# Mutating a minibinder against TP_0599

The target was the uncharacterized protein TP_0599 from *Treponema pallidum*.

Target sequence: MMQLRCACERVFDIEHETVISLDEHPEFVARIQQGDFLSYQCPACGARIRAEIKTEFVWHAKNVHLLLVPERERLRCLAFCAGMHMSDGDSADFCEPFVLREHQTPVIGYAELADRVAILAWDLNPEIVEAVKFFVLEGAPHLGDKRVSCFFERCVGDTGSRVMELHVYGIREQQTAIMPVPMNVYERVERERGKQAELFEALYVGAYLSYKNVFTDA

Starting minibinder sequence: MSFSEEFYKELFEKLEEAVEEVKERKKKGEKPEVIVKMEFDGKVYEIEVEEDGFANLFFVSDDNKKKPLIIFFFPLV

Predicted complex (target, then binder):
Amino acid sequence: MMQLRCACERVFDIEHETVISLDEHPEFVARIQQGDFLSYQCPACGARIRAEIKTEFVWHAKNVHLLLVPERERLRCLAFCAGMHMSDGDSADFCEPFVLREHQTPVIGYAELADRVAILAWDLNPEIVEAVKFFVLEGAPHLGDKRVSCFFERCVGDTGSRVMELHVYGIREQQTAIMPVPMNVYERVERERGKQAELFEALYVGAYLSYKNVFTDA
Amino acid sequence: MSFSEEFYKELFEKLEEAVEEVKERKKKGEKPEVIVKMEFDGKVYEIEVEEDGFANLFFVSDDNKKKPLIIFFFPLV
Repeated sequence: MMQLRCACERVFDIEHETVISLDEHPEFVARIQQGDFLSYQCPACGARIRAEIKTEFVWHAKNVHLLLVPERERLRCLAFCAGMHMSDGDSADFCEPFVLREHQTPVIGYAELADRVAILAWDLNPEIVEAVKFFVLEGAPHLGDKRVSCFFERCVGDTGSRVMELHVYGIREQQTAIMPVPMNVYERVERERGKQAELFEALYVGAYLSYKNVFTDA
Repeated sequence: MSFSEEFYKELFEKLEEAVEEVKERKKKGEKPEVIVKMEFDGKVYEIEVEEDGFANLFFVSDDNKKKPLIIFFFPLV
């Protein structure tokens, strides 16, 4: 049992498991993608609250243990993955150590969880998809704000004419760009992986995989 | 917003034609922008294509008013 606090100041209890099997609960895969997971309704005012709680998702069918890292812990997660100890001196008090176990694959924040789960649900390689995101954003100077977020949404069509639908957020006035990517681009990136070893290495900070790591220059 | 496989197939055919035209205009020193019209499922769209792969889709209403709909990006070949 955990407690959540609504903006209306009501405190209420929720039931939450810190380890969840996606093999035993395949219906959670769709709920995560739909935004209907880790979302609770305040019993007083009816507001929906997304609870980013540190949660491990075990998915044996995809050979992965995803660790949802709350967004507030992003810098601690990145520091840990980089082999750095982030000093608690930049946090006033009472911080517990951030720990990532060897077999856990971190995703930071709910949007990254939903993105990774969608990629895996479509039997795509997350490493290749992140590389595709990098290439399409690098070639889009109108989307050159490094603060935009690019997520995999779904595939559309049959194998021979399949399109990867990427959605880009944070462009302007809350507009979303759709970047439909023909599947042969994914396949080309996959085939040319050996020629792109420096890029694929740059996608990672330790166990953390993101196209954004390539754009980081500060 | 959700687009069908058939819509994407038509869109990519039009975009391939536009990309080749953009390349030809660039070789000639002309402004490398192309405007393409696409009719799909009884609706008319206008696609503005630029040399950096940026494409802006407009829905064209019956009174010829252009209504911005969505931004597309495709890699230039």

All structures and outcomes were computed rather than measured, with each mutation judged from a predicted interface.

## Round 1: p.Asp52Val

The binder loop mutation p.Asp52Val left predicted binding essentially unchanged. Asp52 had only grazed the target's His142, and valine found no lasting partner. The pose shifted, with binder Ile70 packing against target Arg172 and Ala177 instead of Ile178. The aspartate seemed to contribute little, and the starting design remained the reference, the best design so far.

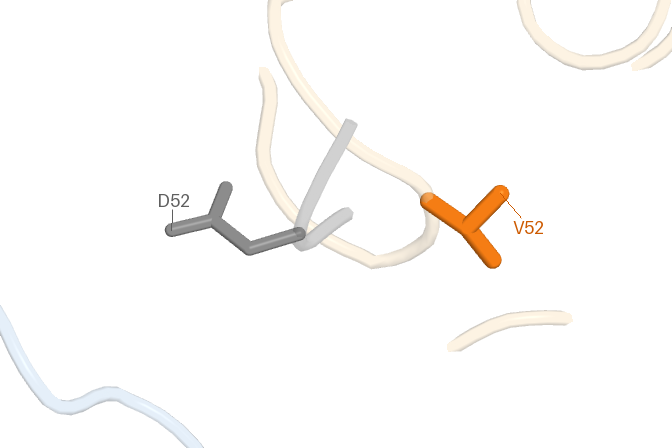
The p.Asp52Val site with the old binder overlaid on the new pose, the old side chain gray and the new one orange; target residues, otherwise blue, are too distant to appear. In every panel, a dashed line is a polar contact in that particular model; a bond that most other predictions lack is treated as absent in the text.

## Round 2: p.Tyr8Phe and p.Phe54Gln

Combining p.Tyr8Phe in the binder's first helix with p.Phe54Gln in its third strand probably weakened the modelled interaction. Tyr8 had rested on target Val156, Val163 and Pro180 while hydrogen bonding to Glu165, and Phe54 had lain against target His142. The variant could not be placed reliably and was set aside. Losing either the tyrosine hydroxyl or the ring at position 54 could have mattered.

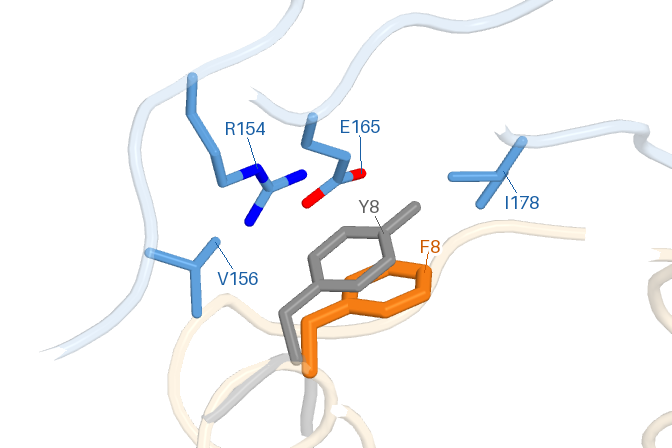
The p.Tyr8Phe site with target Arg154, Val156, Glu165 and Ile178, the old binder overlaid on the new pose.

## Round 3: p.Ile70Met and p.Phe73Tyr

In the binder's fourth strand, p.Ile70Met and p.Phe73Tyr together had a neutral predicted effect. Met70 only brushed target Ile178, where isoleucine had packed. Tyr73 kept target Ala140 and Met179, exchanged Val136 and Gly139 for His142 and Ile171, and hydrogen bonded to the backbones of His142 and Ile178. As the pose moved, binder Glu5 lost hydrogen bonds. Gains and losses may have cancelled, and the reference stood.

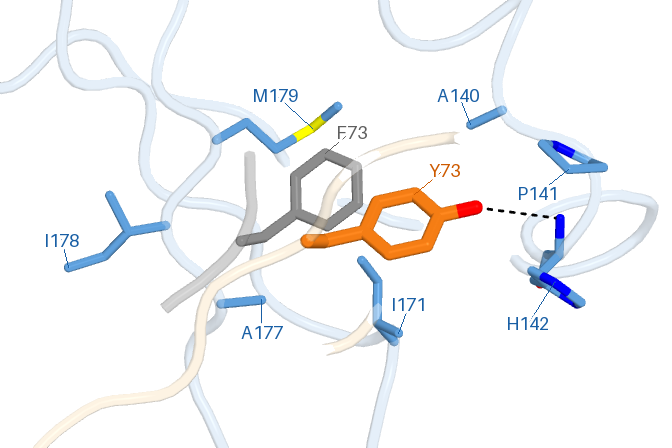
The p.Phe73Tyr site with target Ala140, His142, Ile171, Ile178 and Met179, the old binder overlaid on the new pose.

## Round 4: p.Tyr8Lys

The helix mutation p.Tyr8Lys gave a poorer predicted binder and was dropped. No dependable pose emerged, so any explanation rests on the old contacts. A flexible, charged lysine could in principle pair with target Glu165, but it presumably could not replace an aromatic ring lying across Val156, Val163 and Pro180.

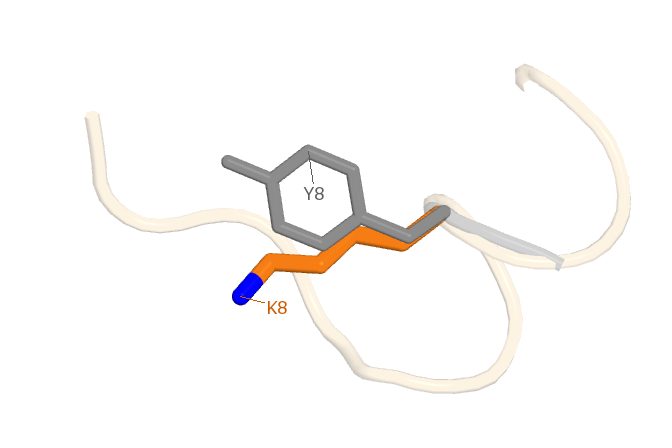
The p.Tyr8Lys site, the old binder overlaid on the new pose, with no target residue near enough to draw.

## Round 5: p.Ile71Tyr and p.Phe73Asp

With p.Ile71Tyr and p.Phe73Asp in the fourth strand, the modelled interaction got weaker. Ile71 had touched target Ala177 and paired its backbone with Ile178, while Phe73 had covered target Val136, Gly139, Ala140 and Met179. Putting a charge on that largely nonpolar patch was plausibly costly, but the new pose was uncertain and the mutations were not separated. Neither was kept.

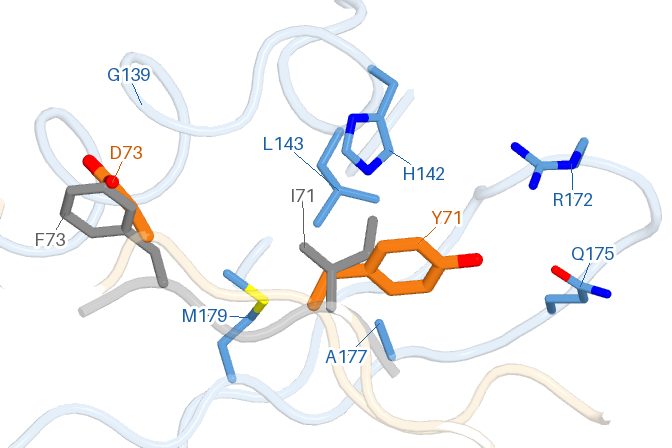
The p.Ile71Tyr and p.Phe73Asp sites with target Gly139, Leu143, Arg172, Ala177 and Met179, the old binder overlaid on the new pose.

## Round 6: p.Phe72Glu

The predicted effect of p.Phe72Glu, in the same strand, was negative, leaving the reference in place. Phe72 had packed against target Pro180, and the glutamate variant had no trustworthy placement. Aromatic rings sit well against proline, so the substitution likely removed a useful hydrophobic contact.

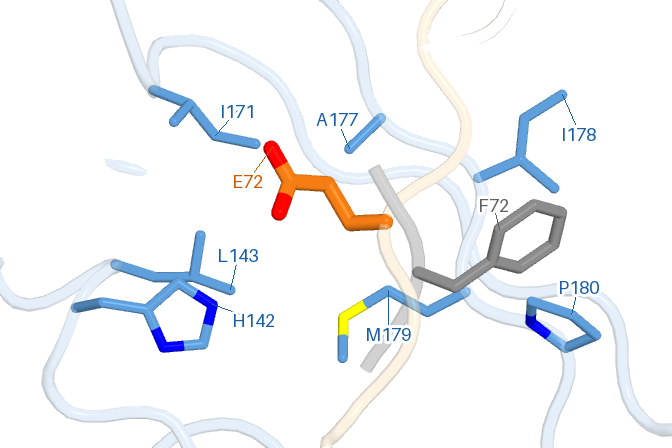
The p.Phe72Glu site with target residues including Ile178, Met179 and Pro180.

## Round 7: p.Lys9Met

In the first helix, p.Lys9Met produced a better predicted binder, which became the reference. Lys9 had made no consistent contact, whereas methionine lightly touched target Ser161 and Val163. An uncharged side chain may have suited the edge of this hydrophobic patch. Such light contact is only a partial explanation, especially as binder Phe54 lost its packing against target His142.

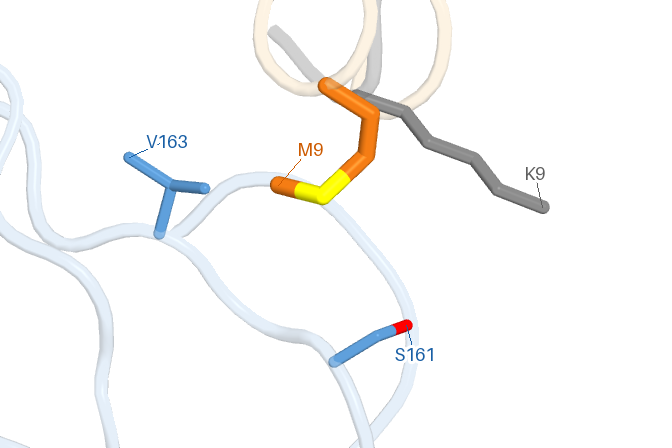
The p.Lys9Met site beside target Ser161 and Val163.

## Round 8: p.Tyr8Lys and p.Phe54Gln

Pairing p.Tyr8Lys with p.Phe54Gln made the modelled interaction much weaker, and both were discarded. In the reference, Tyr8 had covered target Val156, Val163 and Pro180 and hydrogen bonded to Glu165, while Phe54 had leaned on target Ile171 and Arg172. No reliable pose was found without the two rings. Lys8 had already been unfavorable alone, but the reference had since changed, leaving Gln54's share unclear.

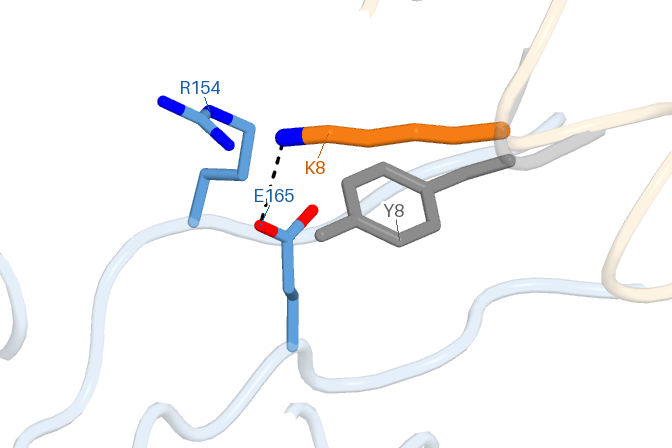
The p.Tyr8Lys site with target Arg154 and Glu165, the old binder overlaid on the new pose.

## Round 9: p.Ser2Arg and p.Asp52Tyr

Two loop mutations, p.Ser2Arg and p.Asp52Tyr, strengthened the modelled interaction and joined Met9 in the reference. Ser2 had lacked a regular partner, while arginine packed against target Arg154 despite their shared positive charge. Position 52 lay against target His142 both before and after, but now offered an aromatic ring. Added packing surface at either site could explain the gain.

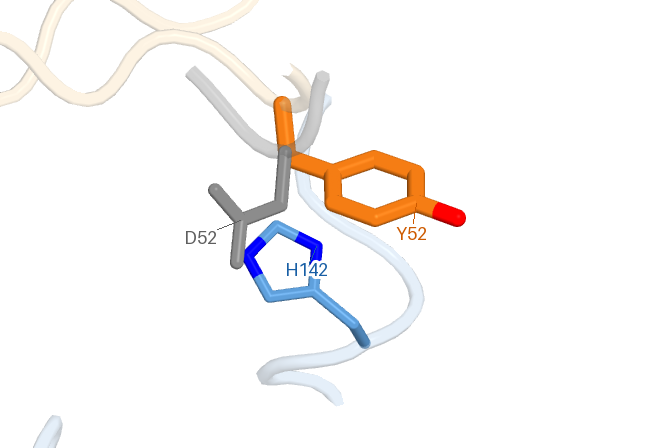
The p.Asp52Tyr site beside target His142.

## Round 10: p.Pro68Ala

The fourth-strand mutation p.Pro68Ala had a negative predicted effect and was not retained. Neither residue made sustained contact with the target, so direct contacts do not explain the result. Elsewhere, binder Tyr8, Phe73 and Pro75 lost packing against target Val163, Ile171 and Met179, respectively. Proline's rigidity may have helped position the strand.

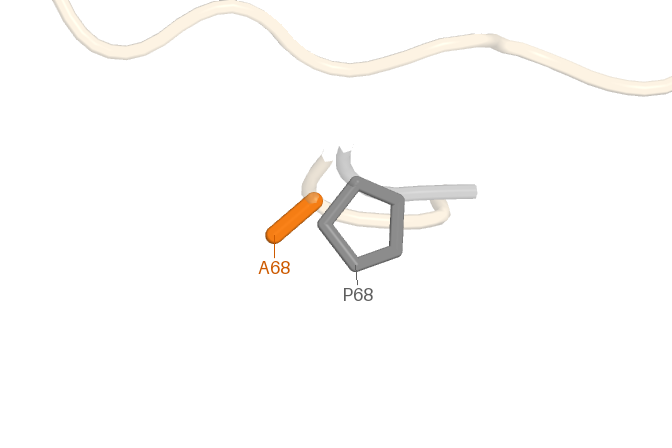
The p.Pro68Ala site, with no target residue near enough to draw.

## Round 11: p.Glu33Phe and p.Phe73Ile

Introducing p.Glu33Phe in a loop and p.Phe73Ile in the fourth strand yielded a far better predicted binder, and both were carried forward. Position 33 had no persistent target contact in either form. Ile73 preserved the packing against target Leu143 and Met179 and the backbone hydrogen bond with Ile178, trading Ala140 and Ile171 for Ala177. Binder Tyr52 moved from target His142 to Ala140.

Beta-branched isoleucine favors strands and may have fitted this hydrophobic site more neatly, though an indirect contribution from Phe33 could not be excluded.

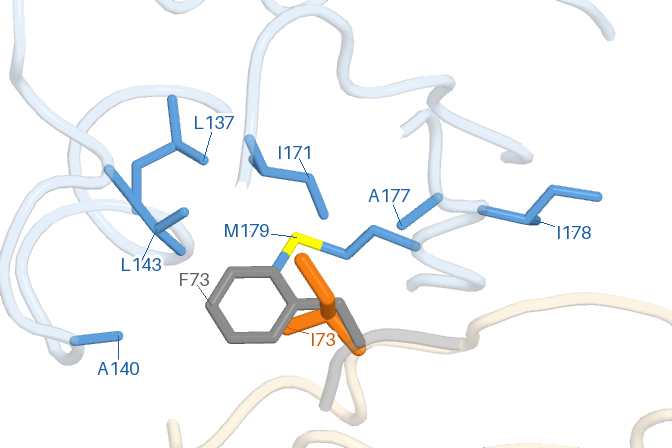
The p.Phe73Ile site with target Ala140, Leu143, Ile171, Ala177, Ile178 and Met179.

## Round 12: p.Tyr52Val and p.Ile73Ser

The predicted effect of p.Tyr52Val with p.Ile73Ser was strongly negative, so the reference held. Val52 gave up tyrosine's packing against target Ala140 and Pro141. Ser73 retained the backbone pairing with target Ile178 but lost Leu143, Ala177 and Met179. Both new residues hydrogen bonded to target His142, valine through its backbone, which apparently could not compensate for the missing nonpolar surface.

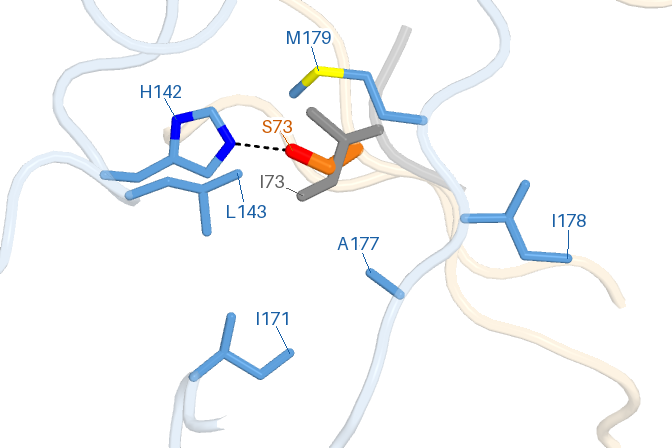
The p.Ile73Ser site with target His142, Leu143, Ala177, Ile178 and Met179.

## Round 13: p.Glu5Arg and p.Leu76His

Predicted binding weakened with p.Glu5Arg in the first helix and p.Leu76His in the tail, and neither was adopted. Glu5 had formed a salt bridge with target Arg162 and a hydrogen bond to the backbone of Asp158, despite that residue's negative charge. Arginine instead contacted target Val156, Gly157 and Ser161. Position 76 had no stable partner either way, making the lost salt bridge a plausible but unisolated cause.

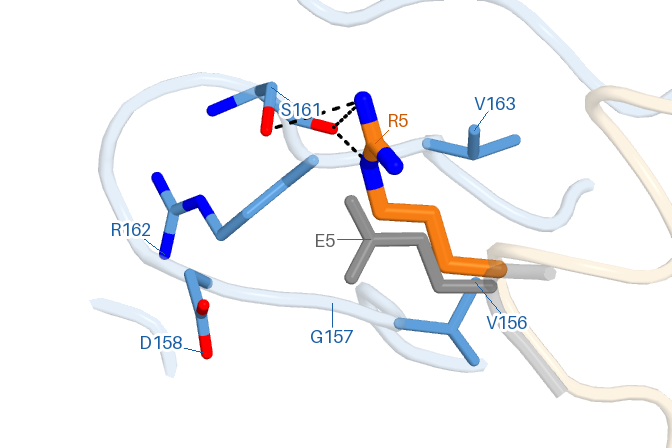
The p.Glu5Arg site with target Val156, Gly157, Asp158, Ser161 and Arg162.

## Round 14: p.Phe12Lys and p.Tyr52Asp

The helix mutation p.Phe12Lys and the loop mutation p.Tyr52Asp made a much poorer predicted binder. Phe12 had spanned target Val163, Pro180 and Pro182, and lysine held none of them. Asp52 sat against target His142 in place of Ala140 and Pro141. Each mutation swapped a ring for a charge beside nonpolar surface, so either could have contributed. The reference was unchanged.

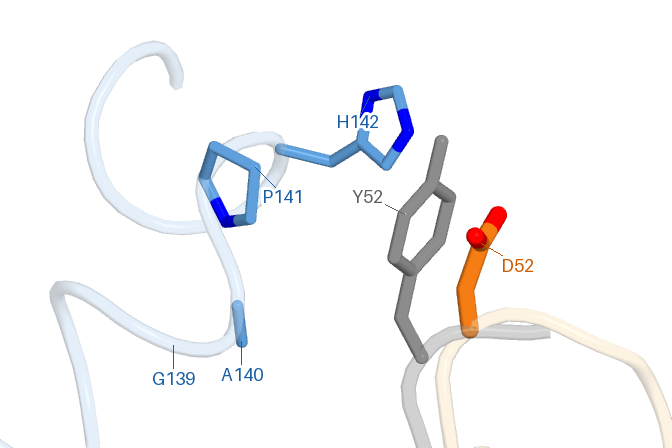
The p.Tyr52Asp site with target Gly139, Ala140, Pro141 and His142.

## Round 15: p.Phe12Lys

On its own, p.Phe12Lys greatly weakened the modelled interaction and was rejected. The contacts with target Val163, Pro180 and Pro182 vanished again, and binder Tyr8 also lost Val163. This mutation was therefore sufficient for a large loss. Even binder Tyr52 moved off target Ala140 and Pro141, suggesting that Phe12 helped seat the whole binder.

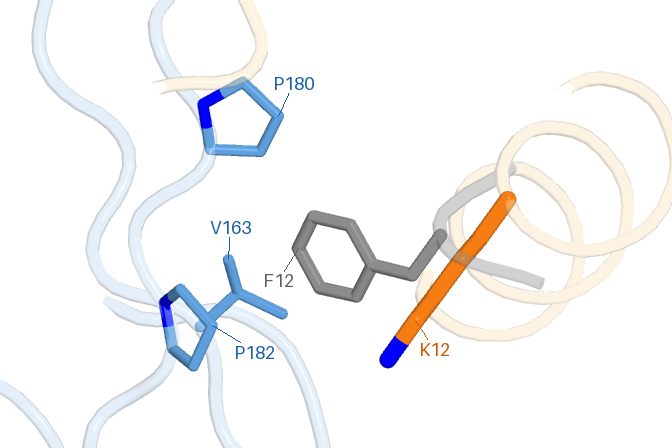
The p.Phe12Lys site with target Val163, Pro180 and Pro182.

## Round 16: p.Arg2Tyr and p.Pro75Trp

Near opposite ends of the binder, p.Arg2Tyr and p.Pro75Trp had a large negative predicted effect. Tyr2 lay against target Val156 rather than Arg154, and binder Phe3 lost its backbone hydrogen bond to that arginine. Pro75 had nestled against target Val136, Pro180 and Val181, whereas tryptophan reached Gly139, Ala140 and Pro141. It may have been too bulky for proline's site, although both ends were disturbed. Neither mutation was kept.

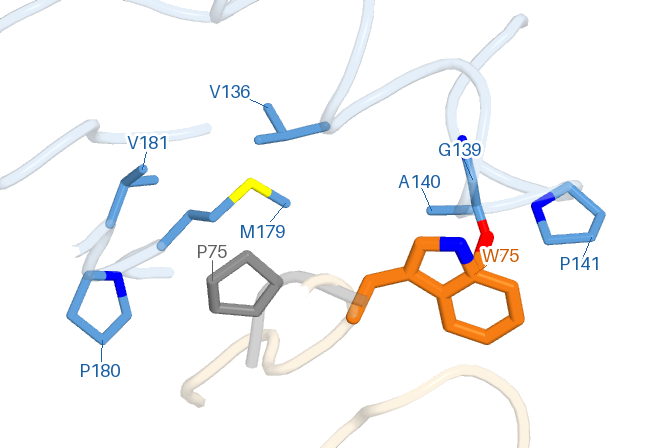
The p.Pro75Trp site with target Val136, Gly139, Ala140, Pro141, Pro180 and Val181.

## Round 17: p.Arg2Tyr and p.Ile71Tyr

The variant carrying p.Arg2Tyr and p.Ile71Tyr was a poorer predicted binder than the reference. Tyr71 kept isoleucine's contacts with target Gln175, Ala177 and Ile178 and added packing and a hydrogen bond with Arg172. Tyr2, however, left target Arg154 and only skimmed Val156, and binder Phe3 again lost its hydrogen bond. That repeated loss cast suspicion on Tyr2, although neither tyrosine was tested alone.

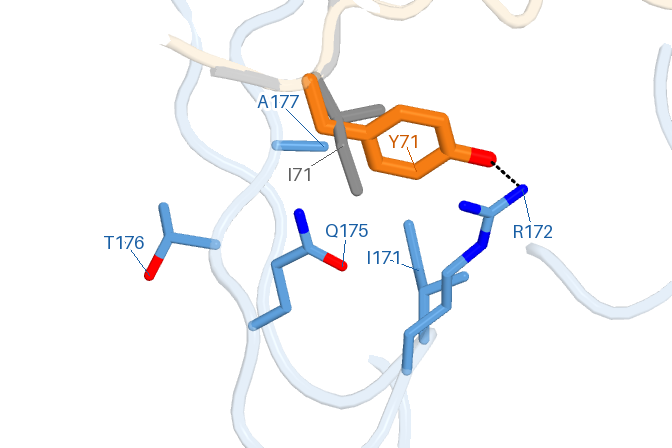
The p.Ile71Tyr site with target Ile171, Arg172, Gln175, Thr176 and Ala177.

## The resulting design

The best design came from round 11 and was a far better predicted binder than the start. It carried p.Ser2Arg, p.Lys9Met, p.Glu33Phe, p.Asp52Tyr and p.Phe73Ile.

Final sequence: MRFSEEFYMELFEKLEEAVEEVKERKKKGEKPFVIVKMEFDGKVYEIEVEEYGFANLFFVSDDNKKKPLIIFIFPLV

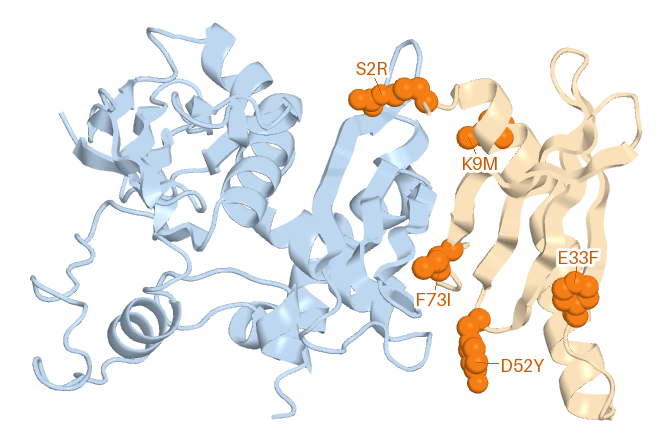
The whole final complex, with the target pale blue, the binder pale orange and the side chains that differ from the start as orange spheres.

## What this target wants from a binder

The predictions favor aromatic helix residues over the target's hydrophobic patch around Val163 and Pro180. Binder Tyr8 and Phe12 filled that role, with Tyr8 also hydrogen bonding to target Glu165. Beside them, methionine was preferred to lysine at position 9, and Glu5 supplied a negative charge for target Arg162.

They also favor a hydrophobic strand whose backbone pairs with target Ile178. Binder Ile71 and Ile73 made those bonds, Phe72 covered target Pro180, and the compact Pro75 extended the packing. Binder Pro68 mattered without a lasting contact of its own. Arg2, Phe33, Tyr52 and Ile73 entered the binder in pairs, so their individual value is less certain.

The predictions argue against lysine at binder positions 8 and 12, glutamate at 72 and alanine at 68. More tentatively, from paired mutations, they disfavor small polar side chains at 73, tryptophan at 75, tyrosine at 2 and a positive charge at 5.